Researcher: The target is a probable nicotinate-nucleotide adenylyltransferase from a Bacteroidota bacterium: MKVGLLFGSFNPVHLGHLAVVRYWLNETDLNQVWLVVSPQNPHKPVEELAPPQERLRMVELATQGDPWVRPSAVEFQLPRPSYTIQTLGHLRQAYPHYAFVLLLGSDAAASLPTWKEGDRLLREWPLWVYPRKGADAEQLPPSPHLRFFPEAPRIDLSATQIRQYLRQGRSIRYWVPSAVEAYIYARGLYGTRPLT

The starting minibinder is: MSLTKEELEELAKQYEGLAKEIYLFVEGDEEAYKAIVAAINDPDVSIEKLKKAFKEQGYSLEEFLMINNFDDDEEFLAYVKKVKQGQ

A model of the two together, with the target as the first chain:
């Protein structure tokens, strides 16, 4: 089984995330993509970073009924800090018959040489990169395992803008799946109030 | 240098919030911790100075932001300034 790993805050998950995931499932030999929710909270207010269980639940709702996309809380039980190289090592040990591919935006990928054991990530792990603002293809580090996907959809959505709209009482319709939108209001996430 | 995860977690209890996450990220390296915190407390704090401070200690600001669920540099800088004003 070949599994793509997309790490993120998913605060909240949005259609930009899901479009790229569907692109990879349609255009590559990935059997599944796991959306790996990052659990750490550096003491941010709950209106700025929803609890990890809430973010995991939103990913579950966003991917409900799709057998090729799996929410993952694998980092929730791992020691902190949640270094990607350590999580990859854990997954390889837990699933020795799976092939894992690290899925990254171009901005994150450009910084890989500075990550903990970044030279090892570049040397030993498959790295698939989609375009994001903040880094061009020319800024990507050399690696025999790095693949850049320039045709992946460029959906310029940000979770920060979604949270700003919610604080302003503005609609996020069509920026997130309808189940995620409903959940945000039902739970009062990001400073929202339940609809009467 | 060779702290176990249990030893690191125990030592990290002496810190809270952003300071705790920095201490954990540098795996209890006191020199790295102090250098990064000094850059945060600089009156002229900037993303470029923070990137430099992390890099000089052998760490990545970009990786730190990803692990700690910051969307980008500007969110982090705003957060740093807010924390300093609340002290």
């Amino acid at each position: 089984m070949k599994v793509g790993l997309l790490f993120g805050s998913f605060n909240p998950v949005h259609l930009g995330h899901l479009a790229v995931v569907r692109y990879w499932l349609n255009e590559t030999d990935l059997n599944q993509v796991w959306l790996v929710v990052s659990p750490q909270n550096p003491h941010k207010p709950v209106e700025e970073l929803a609890p990890p269980q809430e973010r995991l639940r939103m990913v579950e709702l966003a991917t409900q009924g799709d057998p090729w996309v799996r929410p993952s809380a694998v980092e929730f039980q791992l020691p902190r800090p949640s270094y990607t190289i350590q999580t990859l090592g854990h997954l390889r040990q837990a699933y020795p018959h799976y092939a894992f591919v690290l899925l990254l935006g171009s901005d994150a990928a450009a910084s890989l040489p500075t990550w903990k054991e970044g030279d090892r990530l570049l040397r030993e792990w498959p790295l698939w990169v989609y375009p994001r603002k903040g880094a061009d293809a020319e800024q990507l580090p050399p690696s025999p395992h790095l693949r850049f996907f320039p045709e992946a959809p460029r959906i310029d959505l940000s979770a920060t803008q979604i949270r700003q709209y919610l604080r302003q009482g503005r609609s996020i319709r069509y920026w997130v799946p309808s189940a995620v939108e409903a959940y945000i209001y039902a739970r009062g996430l990001y400073g929202t109030r339940p609809l009467t | 240098m060779s702290l176990t995860k249990e030893e690191l977690e125990e030592l990290a209890k002496q810190y809270e919030g952003l300071a705790k996450e920095i201490y954990l990220f540098v795996e209890g390296d006191e020199e790295a911790y102090k250098a990064i915190v000094a850059a945060i407390n600089d009156p002229d704090v900037s993303i470029e100075k923070l990137k430099k401070a992390f890099k000089e200690q052998g760490y990545s600001l970009e990786e730190f932001l990803m692990i700690n669920n910051f969307d980008d540099d500007e969110e982090f800088l705003a957060y740093v300034k807010k924390v300093k004003q609340g002290q």

Where does it sit?

Modeller: Mostly on target loops. The binder's fourth helix lies against the target's Pro81, Ser82, Tyr83 and Trp115. The binder's next loop and fifth helix reach the target's Lys44, Glu48, Thr160 and Arg163. All structures and binding outcomes here are computational estimates, and none has been measured. Each mutant is compared with its parent, the best design so far.

Researcher: Quick sanity check on K82F: gain, loss, or wash?

Modeller: A predicted loss. Lys82, on the binder's fifth helix, forms a salt bridge with the target's Glu48, whereas phenylalanine finds no lasting contact. The binder's Glu75 also ends up near Glu48, so the lysine may both attract that acid and offset repulsion. Lys82 stays.

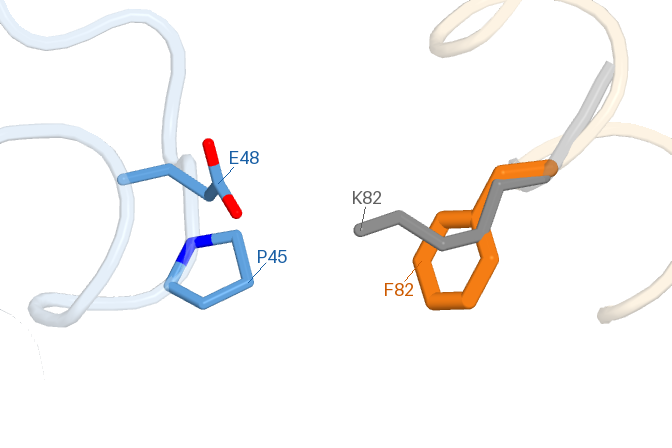
K82F beside the target's Pro45 and Glu48, with the old side chain gray, the new one orange and target residues blue. These views use one predicted model apiece and draw its polar contacts as dashes; the text follows the consensus of the predictions, so the two can differ.

Researcher: Is the effect of E63F on affinity positive, negative, or null?

Modeller: Strongly negative, by prediction. Glu63, on the binder's fourth helix, rests against the target's Tyr83 and Trp115 and hydrogen-bonds to the backbone of its Lys116. The mutant cannot be placed reliably on the target. A ring might seem suited to those aromatic neighbours, but it cannot supply that hydrogen bond.

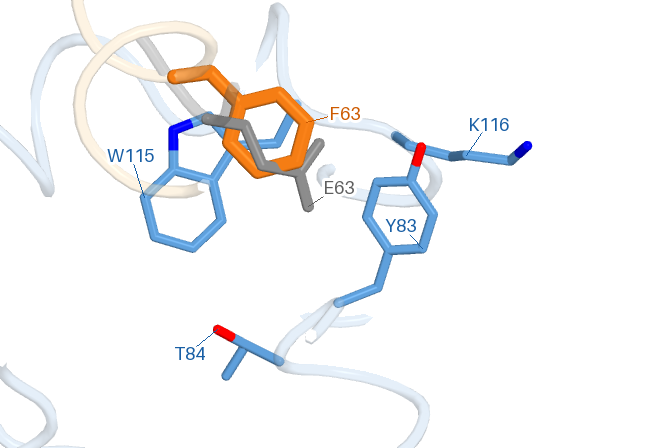
E63F with the target's Tyr83, Trp115 and Lys116.

Researcher: Does L8R/F70R weaken the interaction between the binder and the target?

Modeller: Yes, it is predicted to weaken it greatly. Binder position 8 makes no steady contact with either side chain. The binder's loop residue Phe70 lies against the target's Pro42 and Lys44, while Arg70 keeps only Lys44 and puts two positive charges together. The binder's Asn69 and Asp71 each lose a hydrogen bond too. Repulsion is a plausible cause, though the two mutations aren't separated.

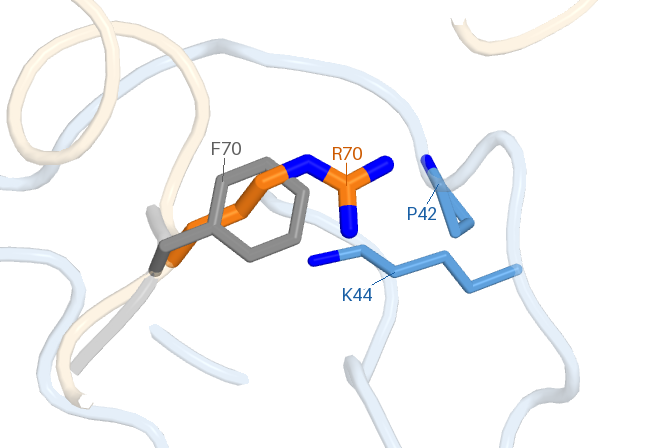
F70R with the target's Pro42 and Lys44.

Researcher: After E63R, how well does this binder bind?

Modeller: Much less well than before, the prediction says, and no dependable bound arrangement emerges. Arginine donates hydrogen bonds, so it cannot replace glutamate as an acceptor for the backbone of the target's Lys116. It would also bring positive charge toward that lysine.

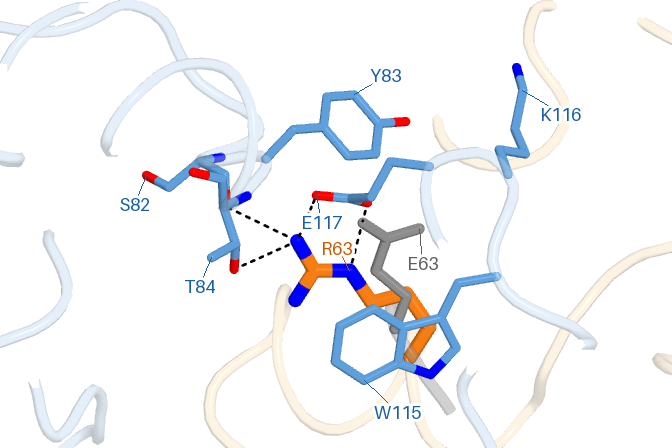
E63R with the target's Tyr83, Trp115, Lys116 and Glu117.

Researcher: Any binding penalty from K5G?

Modeller: None predicted, and no bonus either. Lys5, on the binder's first helix, touches the target's Pro79, and glycine gives that up. The contact appears dispensable, but with nothing gained, the starting design remains the parent.

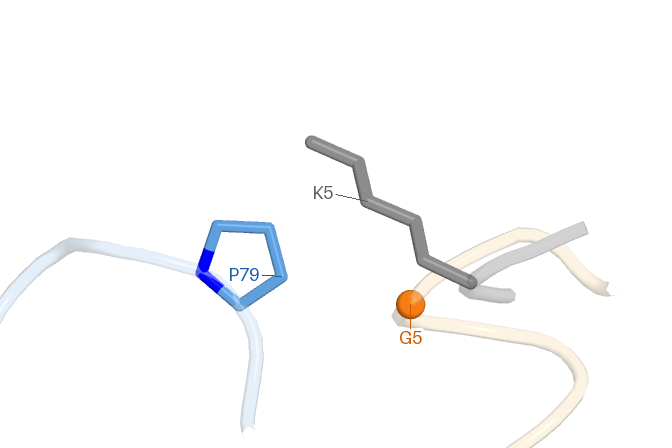
K5G with the target's Pro79.

Researcher: Would S60A help or hurt the interaction with the target?

Modeller: It is predicted to help. Ser60, in the loop before the binder's fourth helix, hydrogen-bonds to the target's Thr114 and sits against Thr114 and Trp115. Alanine keeps that packing and bonds to Thr114 backbone to backbone, so the hydroxyl seems unnecessary.

Farther away, the binder's Asn68 gains hydrogen bonds to the target's Asn41 and Arg80, and the binder's Asn69 gains one to the target's Ser9, while some packing is lost. The benefit may come from a small resettling of the whole interface. This mutant becomes the parent.

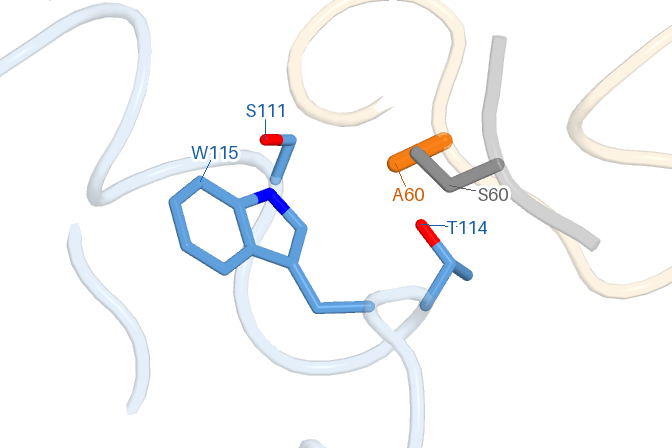
S60A with the target's Ser111, Thr114 and Trp115.

Researcher: Gain, loss, or wash for I67M/D72K?

Modeller: A loss, as modelled. Methionine at position 67, on the binder's fourth helix, covers the target's Pro81, Ser82 and Tyr83 just as isoleucine does. Binder position 72 only grazes the target's Ser158 either way. However, the parent's new hydrogen bonds to the target's Arg80 and Ser9, from Asn68 and Asn69, disappear. A more flexible side chain or the charge reversal could be responsible, and neither mutation is kept.

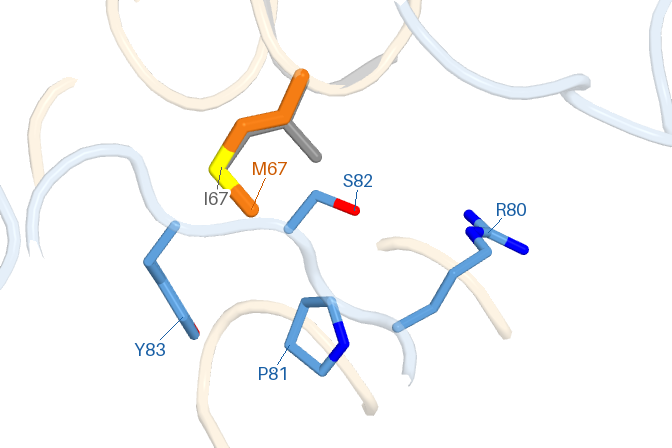
I67M with the target's Arg80, Pro81, Ser82 and Tyr83.

Researcher: Is N68Y/D71H positive, negative, or null for affinity?

Modeller: The computed effect is strongly negative. At the end of the binder's fourth helix, Tyr68 keeps the backbone bond to the target's Asn41 but merely leans on Arg80, where asparagine makes a hydrogen bond. In the following loop, Asp71 hydrogen-bonds to the side chain and backbone of the target's Thr160 and pairs with its Arg163. Histidine only rests against Thr160. Both mutations trade polar bonds for simple packing, so either could be costly.

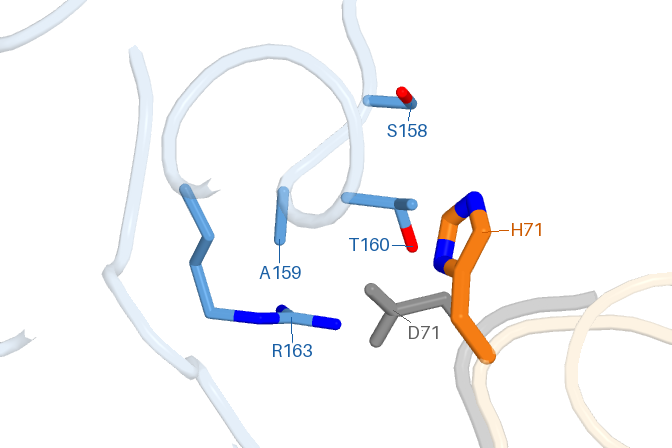
D71H with the target's Ser158, Ala159, Thr160 and Arg163.

Researcher: Does D71F/E75R weaken the interaction?

Modeller: Yes, severely in the prediction, which finds no convincing complex. Glu75, on the binder's fifth helix, forms salt bridges with the target's Lys44 and Arg163 and a hydrogen bond with its Thr160. The binder's Asp71 shares the last two partners. Removing both acids and adding a positive charge probably leaves this basic patch badly matched.

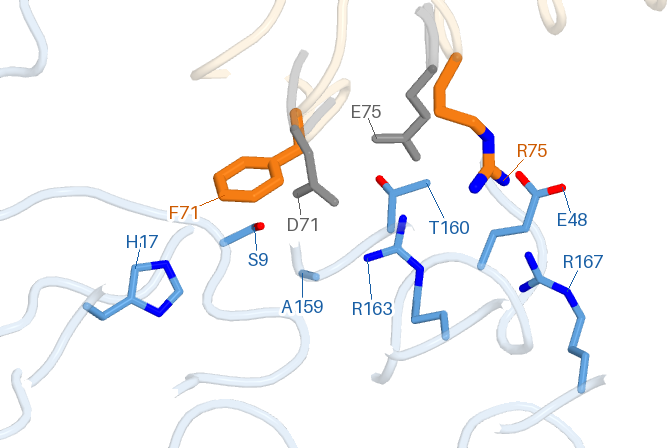
D71F/E75R with the target's Ser9, Glu48, Thr160, Arg163 and Arg167.

Researcher: How well does the binder bind after E63K?

Modeller: It is expected to bind far less well, and its placement becomes uncertain. In this parent, Glu63 still touches the target's Trp115 and bonds to the Lys116 backbone. Phenylalanine, arginine and lysine all fare badly here. Since phenylalanine is uncharged, repulsion cannot explain all three, and the missing carboxylate is the likelier common cause.

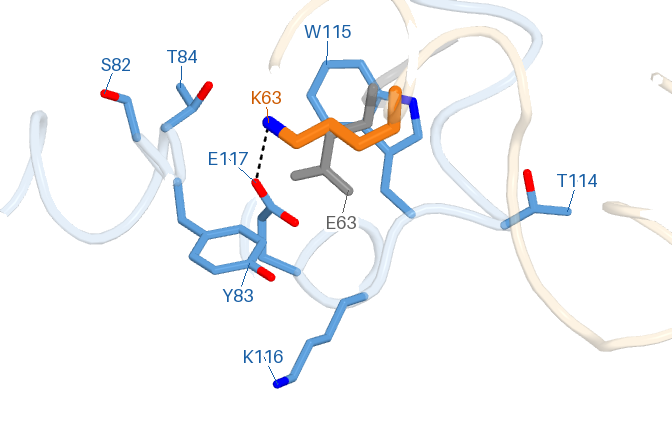
E63K with the target's Tyr83, Trp115, Lys116 and Glu117.

Researcher: Is there a binding penalty from K82R?

Modeller: Neither penalty nor bonus is predicted. Arginine keeps the salt bridge that lysine makes with the target's Glu48. Set against phenylalanine, this suggests that positive charge matters more here than which side chain carries it. The parent keeps its lysine.

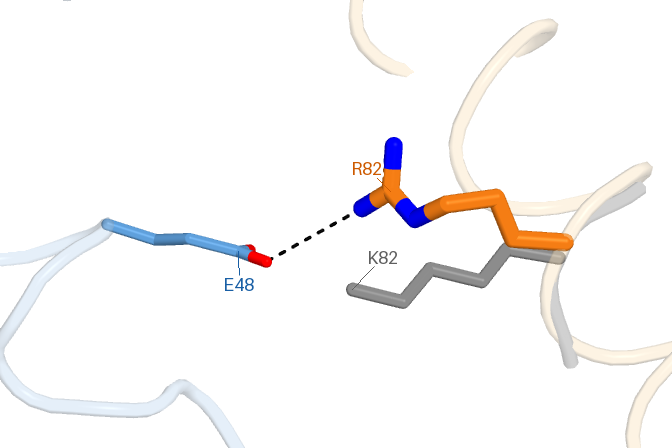
K82R with the target's Glu48.

Researcher: Would A60V/D71Q help or hurt?

Modeller: Hurt, and badly, according to the prediction, which yields no trustworthy binding geometry. Branched valine may crowd the spot where the binder's Ala60 meets the target's Thr114 and Trp115. Glutamine can hydrogen-bond, but lacks the charge that pairs the binder's Asp71 with the target's Arg163. Their separate effects are unknown.

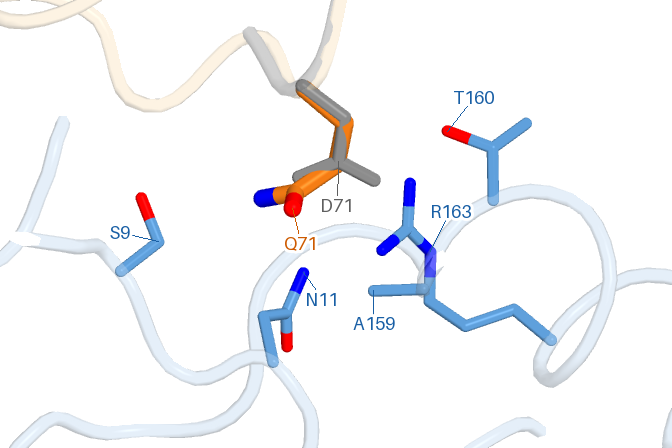
D71Q, with the mutant laid onto the parent's pose, near the target's Ser9, Thr160 and Arg163.

Researcher: Quick check on L65M: gain, loss, or wash?

Modeller: A predicted wash, so the parent stands. Position 65 is on the binder's fourth helix, but neither side chain holds a contact with the target. The binder's Asp71 loses its hydrogen bonds to the target's Thr160 while the binder's Asp72 gains one, hinting that this loop can swap partners cheaply.

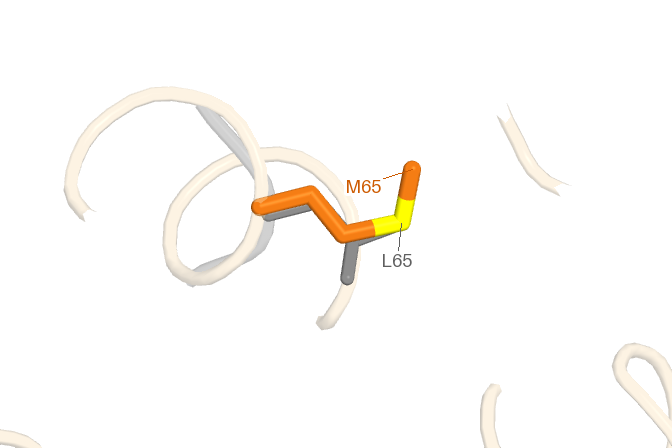
L65M, with no target residue close enough to be drawn.

Researcher: Is the effect of N69T positive, negative, or null?

Modeller: Null, as computed. The binder's loop residue Asn69 hydrogen-bonds to the target's Ser9 and Ser38 and touches its Asn41 and Leu49. Threonine loses those side-chain bonds but lies against Ser9 and Leu49 and keeps the backbone bond to the target's Lys44. The binder's Asp71 picks up a bond to Ser9, which may compensate. Asn69 stays.

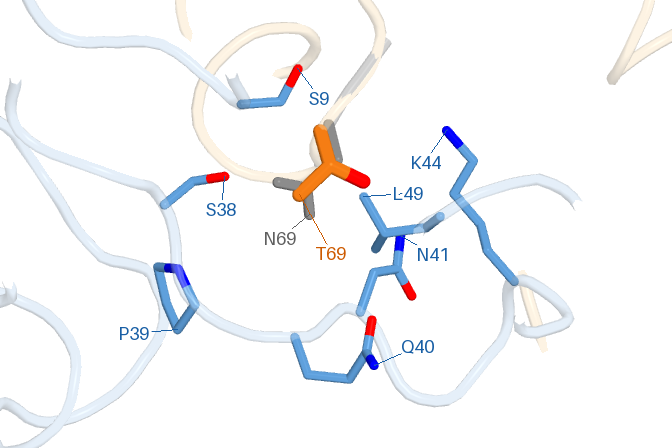
N69T with the target's Ser9, Ser38, Asn41, Lys44 and Leu49.

Researcher: Does E27Y/E75K weaken binding?

Modeller: Yes, the predicted weakening is large, with no reliable docked structure. Tyrosine cannot make the salt bridge between the binder's loop residue Glu27 and the target's Lys116. Lysine at binder position 75 would face the target's Lys44 and Arg163 with like charge. That fits the result for D71F/E75R, although position 75 changes alone in neither mutant.

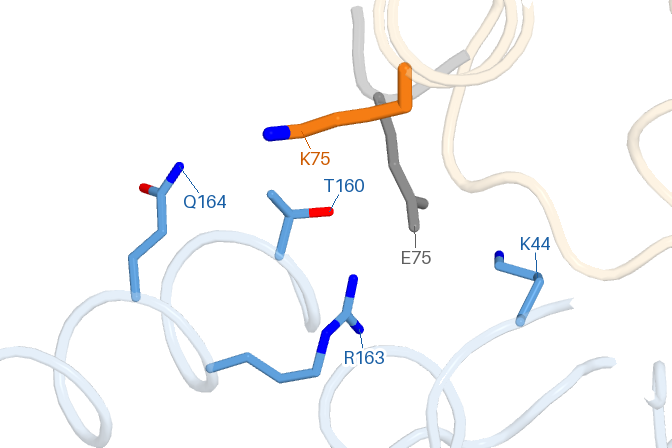
E75K with the target's Lys44, Thr160, Arg163 and Gln164.

Researcher: After Q14M, how well does the binder bind?

Modeller: Probably better than before, going by the prediction. Gln14, on the binder's first helix, has no steady target contact, whereas methionine settles against the target's Pro45. A flexible nonpolar side chain suits a proline ring and plausibly extends the interface. The binder's Leu24 also meets the target's Pro81, and the binder's Asn68 adds a hydrogen bond to the target's Asn41. Q14M joins S60A in the parent.

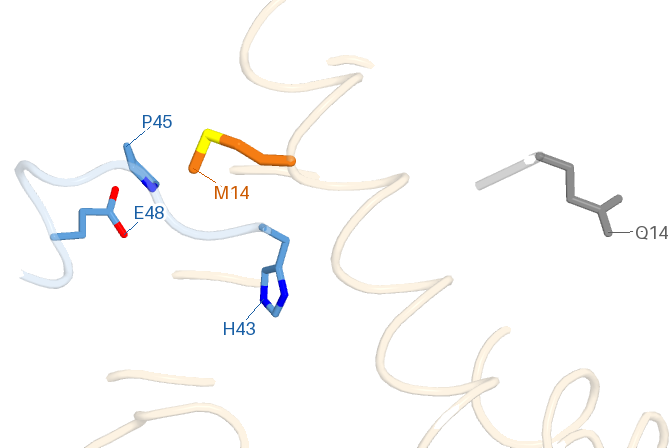
Q14M, with the old binder laid onto the new pose, near the target's His43, Pro45 and Glu48.

Researcher: Any binding penalty from L24K/K82R?

Modeller: None; it's a predicted bonus, and both mutations are kept. Lys24, on the binder's first helix, touches the target's Pro81 as leucine does and adds a backbone hydrogen bond to its Tyr83. The binder's Arg82 preserves the bridge to the target's Glu48. K82R alone is neutral in the earlier parent, which points tentatively to L24K. Yet Lys24 sits near the target's positive Arg80, so the contacts don't fully explain the gain.

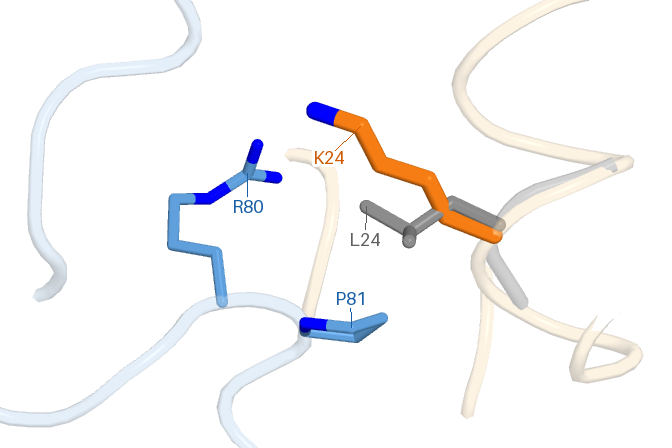
L24K with the target's Arg80 and Pro81.

Researcher: Which design comes out best overall?

Modeller: The one carrying Q14M/L24K/S60A/K82R. Its modelled interface is confident, and it is predicted to bind far better than the starting design: MSLTKEELEELAKMYEGLAKEIYKFVEGDEEAYKAIVAAINDPDVSIEKLKKAFKEQGYALEEFLMINNFDDDEEFLAYVKRVKQGQ

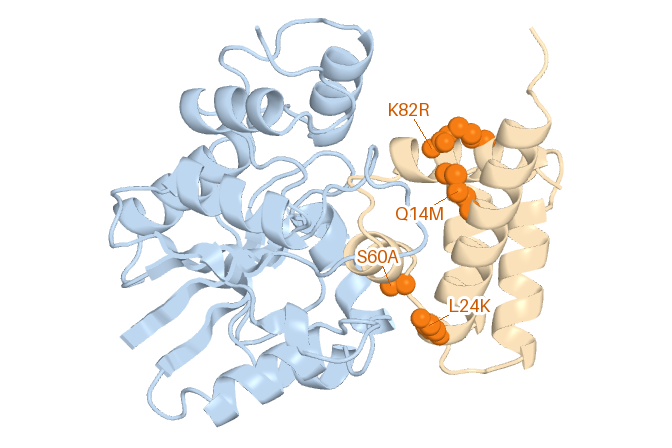
The final complex, with the target pale blue, the binder pale orange and side chains that differ from the start as orange spheres.

Researcher: So what does this target want from a binder?

Modeller: The predictions favor acids facing its basic regions. The clearest case is the binder's Glu63, bonded to the backbone of the target's Lys116. The binder's Asp71 and Glu75 suit the target's Lys44, Thr160 and Arg163 patch, and the binder's Glu27 pairs with Lys116, though evidence for these three comes from double mutants. Opposite the target's Glu48, binder position 82 does well with lysine or arginine.

They also favor a small alanine at binder position 60 against the target's Thr114 and Trp115, methionine at 14 against its Pro45, and probably lysine at 24 beside its Pro81. The binder's Ile67 and Phe70 for packing, and Asn68 for hydrogen bonding, look worth keeping. Binder positions 5, 65 and 69 tolerate the substitutions tried.

What the predictions disfavor is replacing Glu63, putting positive charge at binder positions 70 or 75, and trading salt bridges or hydrogen bonds for aromatic bulk.